# A minibinder against a bacterial YaeQ family protein

We began with a helical minibinder of 92 residues, modelled lying across several strands and neighbouring loops of its target, a bacterial YaeQ family protein.

The target sequence: MALKAIIHKAALNVSDLDNNLYGDHTLTVARHPSETEERMMVRLLAFALNAPPDNDQGTLEFGKDMWEPDEPALCQRDLTGLTVHEIELGQPEEKRLVRACGRSRRVTVFTYGSTAEAWWASVAEKLSRVRNLRVWMLPPAQVAELGPLADKSMDLQVTVQDGAWFVGQGGKTVEINPVPLFGA

The starting binder: SRLIAELDRAIREARRDPDAFDAFYDRFQERIRRAMRRADPRAARRAGHRLRAMQFLKEQRRVRRREGLRPLSNRGSERIARGLKRFLRRNE

Computed backbone of the complex, before any changes:
Amino acid sequence: MALKAIIHKAALNVSDLDNNLYGDHTLTVARHPSETEERMMVRLLAFALNAPPDNDQGTLEFGKDMWEPDEPALCQRDLTGLTVHEIELGQPEEKRLVRACGRSRRVTVFTYGSTAEAWWASVAEKLSRVRNLRVWMLPPAQVAELGPLADKSMDLQVTVQDGAWFVGQGGKTVEINPVPLFGA
Amino acid sequence: SRLIAELDRAIREARRDPDAFDAFYDRFQERIRRAMRRADPRAARRAGHRLRAMQFLKEQRRVRRREGLRPLSNRGSERIARGLKRFLRRNE
Repeated sequence: MALKAIIHKAALNVSDLDNNLYGDHTLTVARHPSETEERMMVRLLAFALNAPPDNDQGTLEFGKDMWEPDEPALCQRDLTGLTVHEIELGQPEEKRLVRACGRSRRVTVFTYGSTAEAWWASVAEKLSRVRNLRVWMLPPAQVAELGPLADKSMDLQVTVQDGAWFVGQGGKTVEINPVPLFGA
Repeated sequence: SRLIAELDRAIREARRDPDAFDAFYDRFQERIRRAMRRADPRAARRAGHRLRAMQFLKEQRRVRRREGLRPLSNRGSERIARGLKRFLRRNE
């Protein structure tokens, strides 16, 4: 049975006050039927916070992700095809992370869920010498509040101040306080 | 230049007050919105971002005070106010 993407529209208004960066993005987001709304929201936040201020080293784009093995959630490729930045979500297996770090100039992981710290502990030794990897944990209770913001058509305000991420829609605000696990 | 002096004074006053930039927002938002109608679309969009962010921070300061949480710093609000000052200088 063929799986069909669930299509969402997202307007992102980004104010990164820690870096004095502002951006608007109008996105069409394909959600895999096995992707939770929570994961989709994390994917949108990863985009919002990592979209480059200019396109000199290519644009940040949604990758094939869950549709293809070993494909990233987000990927930025420069004009020569070099992967400048690869973004992984969740709790990827060690081999997947090693491959990502070998093919990309930078790799960022946003991990979440109640087992995120245990997951990192399970892979950390093998990645301890990797110099192009950063790992952030998004606190599980805070990430759980993102799923209810998901809608077919979203108008999201993303604000960063003092390291905290604030995600707003329709009078609701979710605060995310990322915790650095590696590479900070 | 009278407007710029007014903005500079308001920013200085706001730095001295824990609730500092709420008054700035309340005082200048309509003037900024009027200037946005005259500005080119890119400049207006940037000013709009700043107004939304300032309003958002105003709401967050209220919520954090109510819940006894540590206040957010005013550095972001000050950056916003300085950007809005530049916008008004160019588009007044």

Every structure and binding effect I describe was computed, and none was measured in a laboratory.

The binder's third helix made most of the contacts. Its R45, H49 and R50 faced the patch around target Y22 and D24, while L57 rested on target L17. Binder F56 and Q60 lay against target F166, and R64 formed a salt bridge with target E175. In the following loop, L72 also met F166, and S73 hydrogen-bonded to target Q161 and D162. From the fourth helix, R79 and I80 reached the target loop carrying L17.

Each step was made on the working design, the best binder up to that point, and compared with it.

## Around target L17

The first step was L57F, in the third helix. It would seem that this left predicted affinity far lower. Leucine had nestled against target L17, but with phenylalanine the binder could not be placed reliably. Perhaps the rigid ring was too bulky, though I had no new contacts to check that against.

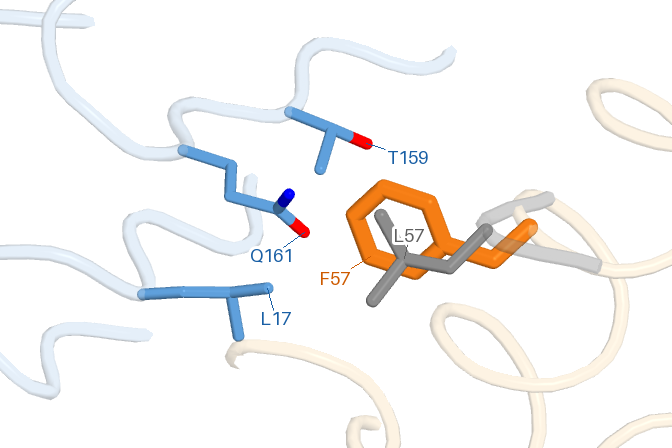
L57F is shown with the old side chain in gray, the new one in orange, and target L17, T159 and Q161 in blue. These views use one predicted model apiece and draw its polar contacts as dashes; the description keeps to bonds found in a majority of the models.

Next came N74I and G76A, in the fourth helix. Computed binding strength seemed lower than for the working design. Position 74 had no lasting contact either way. Alanine 76 pressed on target L17 and Q161, which glycine had only grazed, and binder R79 lost its hydrogen bond to the backbone of target D18. The added methyl may have nudged the helix, but either replacement could have been responsible. We stayed with the starting design.

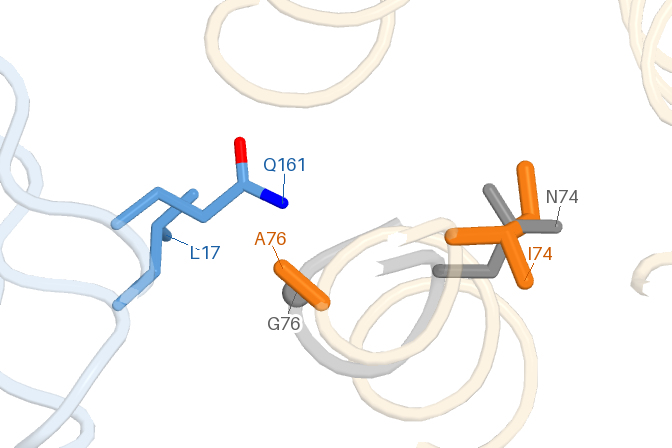
G76A and N74I are shown with target L17 and Q161.

## The patch around target D24, and the second helix

Then came H49D, in the third helix. Against the target, this variant was predicted to perform better than the working design, and took its place. Histidine had hydrogen-bonded to target N13 and D24 and lain along Y22, G23 and D24. Aspartate kept the N13 bond and the Y22 contact, but brought a negative charge near D24, and binder R45 lost its salt bridge to that residue. Those changes would ordinarily count against a design, so the contacts did not explain the gain.

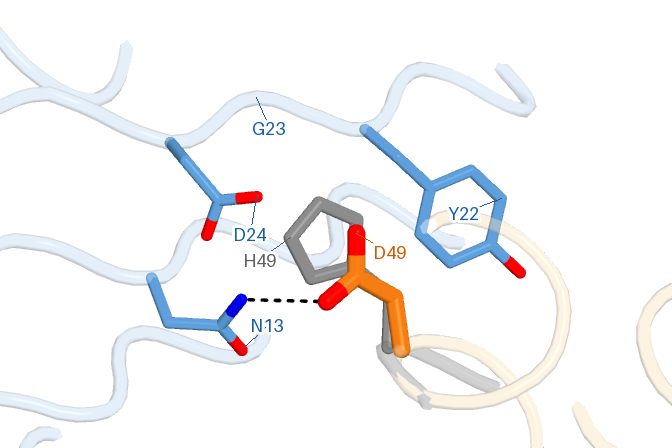
H49D is shown with target N13, Y22, G23 and D24.

The next replacement was A35L, in the second helix. It made the binder bind better in the prediction, and was carried forward too. Neither residue held a steady contact with the target, yet the salt bridge from binder R45 to target D24 returned. I suspect an indirect effect, with the larger hydrophobic side chain adjusting how the binder's helices sat together.

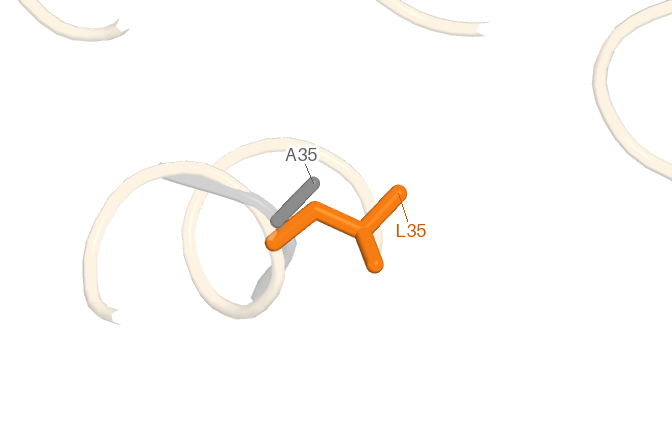
A35L is shown, with no target residue near enough to be drawn.

## The binder's loop and the target's aromatic side chains

In the loop, we had L72V. The way I see it, this was a large loss for predicted binding, and it was not kept. In this working design, leucine lightly brushed target Q161, D162 and F166. Valine brushed only Q161, and the bridge from binder R45 to target D24 disappeared again. The shorter side chain probably lacked the necessary reach.

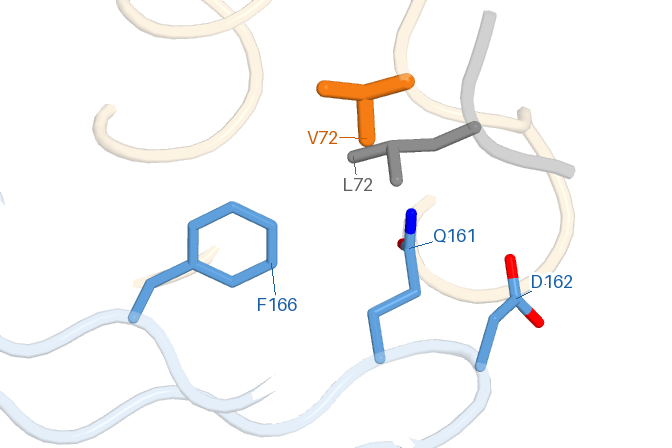
L72V is shown with target Q161, D162 and F166.

The following step paired R50Y, in the third helix, with I80V, in the fourth. The variant won on computed affinity, so both replacements joined the working design. Position 50 still lay on target Y22, and position 80 on target L17. Binder R46 gained a contact with Y22, while binder F56 lost one with target T173. Two aromatic rings together would be a plausible reason for the gain, but neither replacement was tried alone.

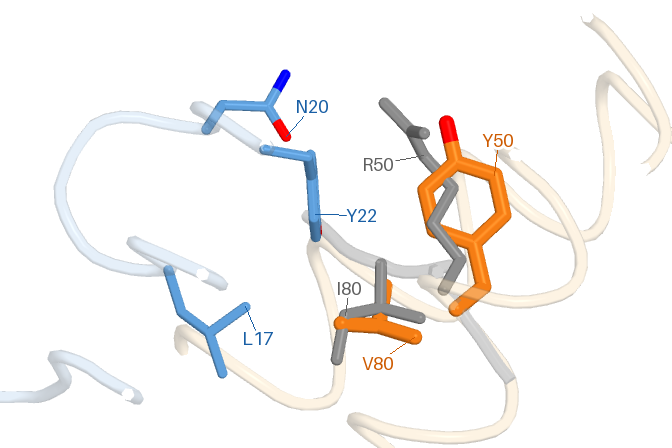
I80V and R50Y are shown with target L17, N20 and Y22.

Then came Y50M with Q60R, both in the third helix. The pair appeared to leave modelled affinity far lower. Methionine still met target Y22. Glutamine 60 had rested on target F166, whereas arginine only skimmed F166 and T173, and binder R79 shifted its packing from target N20 to D18. The missing ring, the looser fit on F166, or both may have mattered. Neither replacement was kept.

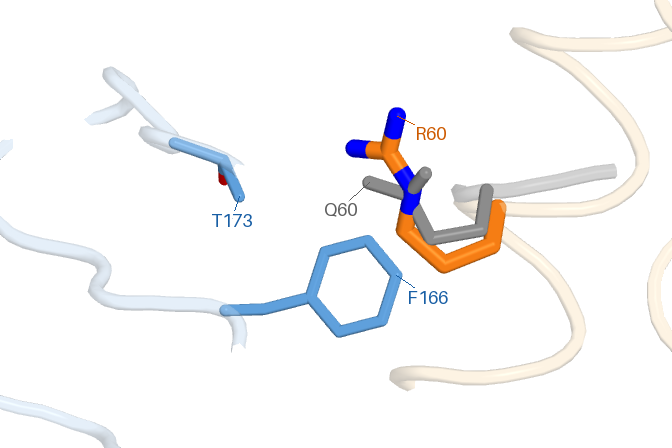
Q60R is shown with target F166 and T173.

## Between target L17 and Q161

Next was G76V alone, in the fourth helix. Its predicted binding strength seemed far below the working design's. Valine pressed against target L17 and Q161, where glycine had hardly touched, and binder F56 also reached L17. But binder V80 came off L17, and R79 lost its bond to the backbone of target D18, just as in the alanine variant. I inferred that a side chain here acted as a wedge. Glycine stayed.

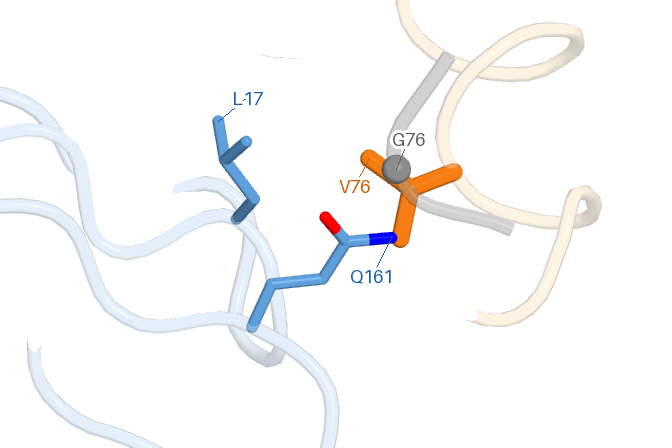
G76V is shown with target L17 and Q161.

The step after that combined L57R and G76S. In the calculation, this variant performed far worse against the target, and was set aside. Leucine had lain on target L17, with glycine grazing L17 and Q161, but now no trustworthy arrangement of the complex emerged. A charge against a hydrophobic surface could have been costly, as could crowding at position 76.

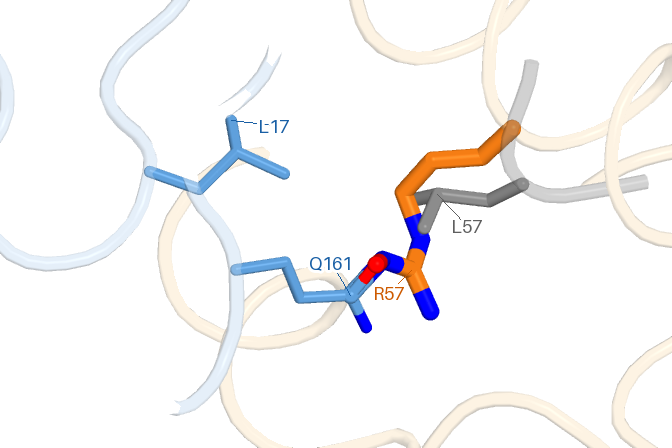
L57R is shown with target L17 and Q161.

## The strands around target F166 and E175

We moved on to R64F, in the third helix. This replacement was predicted to make the binder bind far worse, so arginine stayed. It had formed a salt bridge with target E175, which uncharged phenylalanine cannot do, and the variant had no dependable bound position. That charge pair may have helped anchor the helix.

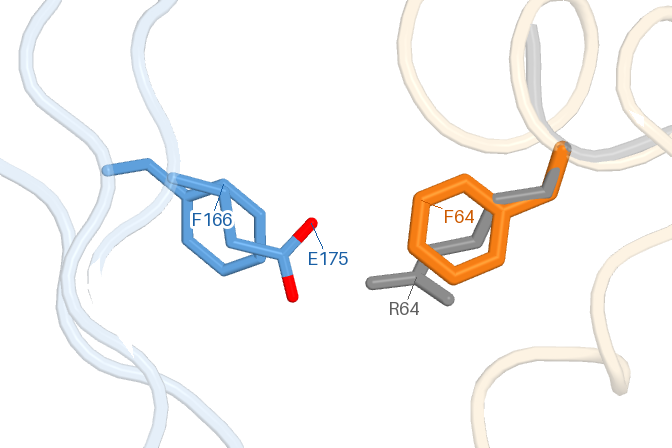
R64F is shown laid onto the earlier design's pose, with target F166 and E175.

Then Q60H, in the third helix, came with L72Y, in the loop. To my mind, they were a heavy loss for computed binding, and neither was kept. Both positions still contacted target F166. Tyrosine gave up leucine's contact with target Q161 and hydrogen-bonded to E175, while binder R52 gained a salt bridge with target D24. Leaving Q161 may have hurt, but the contacts offered no clear explanation for so large a drop.

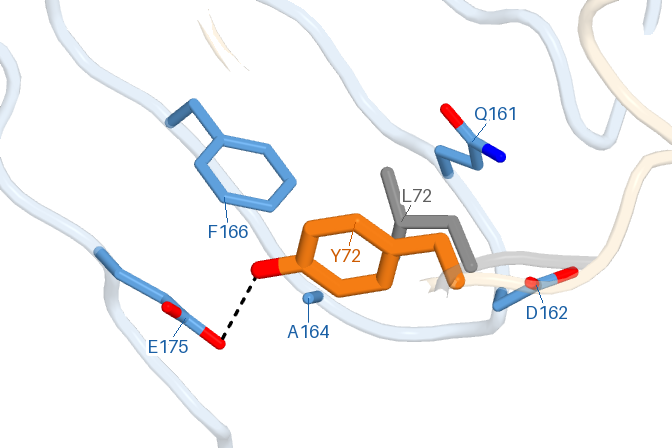
L72Y is shown with target Q161, D162, A164, F166 and E175.

Next came F56N, in the third helix. Against the working design, it lost badly on predicted affinity and was dropped. The ring had covered target T159 and F166, whereas asparagine touched Q157 and hydrogen-bonded to T159. Binder Q60 and V63 gained contacts with target T173, but binder R46 left target Y22, and S73 lost its backbone bond to target D162. The new polar bonds apparently could not make up for a broad hydrophobic contact.

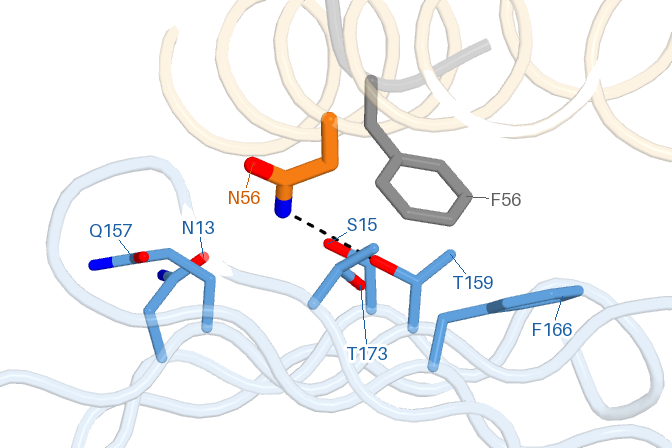
F56N is shown with target N13, S15, Q157, T159, F166 and T173.

L72V then came up again, now on the design carrying Y50 and V80. It would seem that it left expected affinity far lower here too. Leucine now sat against target Q161 and F166, while valine held only Q161, and binder R79 slipped off target N20. Valine missed F166 both times, which supported the argument about reach. Leucine remained.

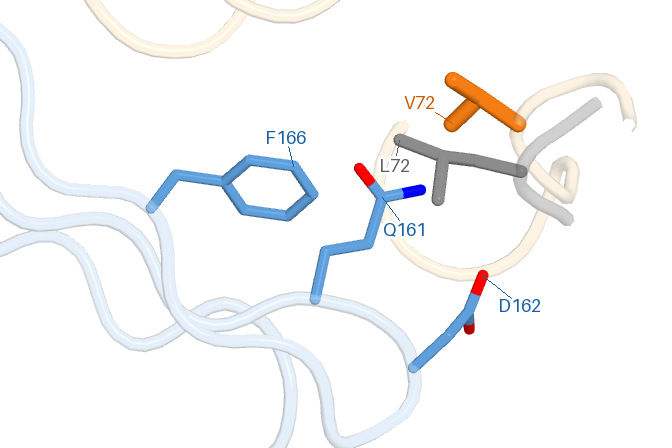
L72V is shown beside target Q161, D162 and F166.

## Near target N20 and N13

In the fourth helix, we had R79L. Predicted binding strength seemed about level with the working design, which stayed as it was. Arginine had hydrogen-bonded to the backbone of target L17 and D18 and leaned on N20, and leucine kept only the N20 contact. Those bonds therefore looked dispensable, so losing one in the position 76 variants was more likely a symptom than the cause.

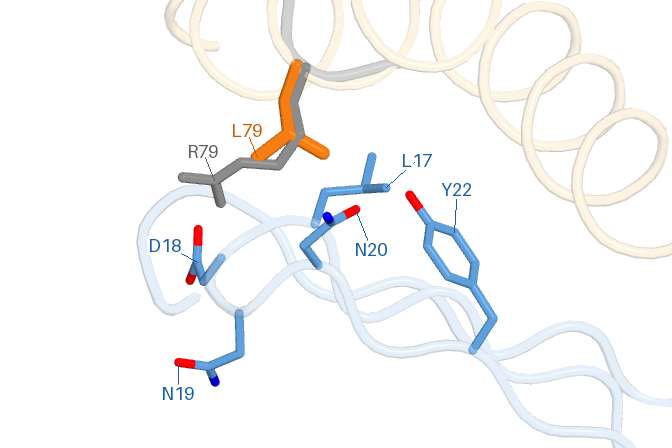
R79L is shown with target L17, D18, N19, N20 and Y22.

Back in the third helix came R52A. The prediction was that it made the binder bind worse, and it was not kept. Arginine had both lain against target N13 and hydrogen-bonded to it. Alanine made no persistent contact, and binder R79 lost its packing on target N20. A long polar side chain probably suited the gap to N13.

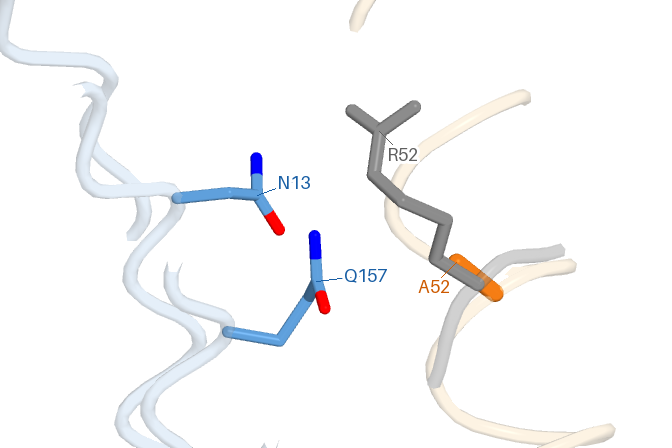
R52A is shown with target N13 and Q157.

## The interface as a whole

The best design carried A35L, H49D, R50Y and I80V, and was predicted to bind far better than the start, with a confidently modelled interface.

Its sequence: SRLIAELDRAIREARRDPDAFDAFYDRFQERIRRLMRRADPRAARRAGDYLRAMQFLKEQRRVRRREGLRPLSNRGSERVARGLKRFLRRNE

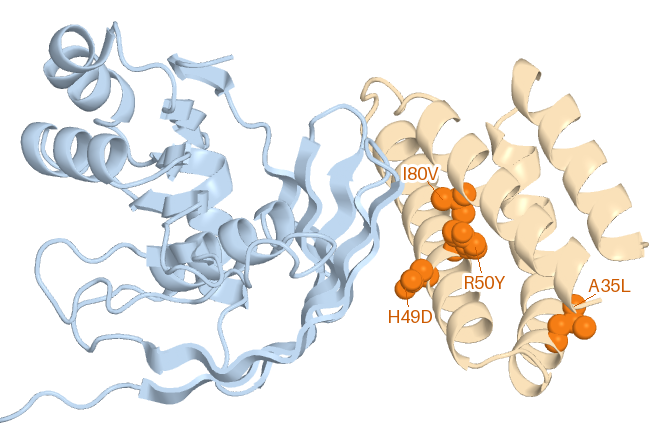
The whole final complex is shown with the target in pale blue, the binder in pale orange, and the side chains changed by A35L, H49D, R50Y and I80V as orange spheres.

So what did this target want from a binder? The predictions favored closely fitted hydrophobic side chains: L57 on target L17, aromatic F56 over target T159 and F166, and L72 spanning target Q161 and F166. Binder Q60 added packing on F166, and A53 and V80 on L17, although none of these was tested alone.

Around that core, they favored positive R64 opposite target E175, long, polar R52 at target N13, and aspartate over histidine at position 49. The best design also placed Y50 on target Y22 and kept the hydrogen bonds from S73 to target Q161 and D162. Leucine helped at position 35, presumably indirectly, and was tolerated at 79.

The predictions argued against a ring at binder position 57, valine at 72, a small polar residue at 56, and trading R52 or R64 for a nonpolar one. They also preferred glycine at 76, where every variant with a side chain fared worse, even those that gained contacts.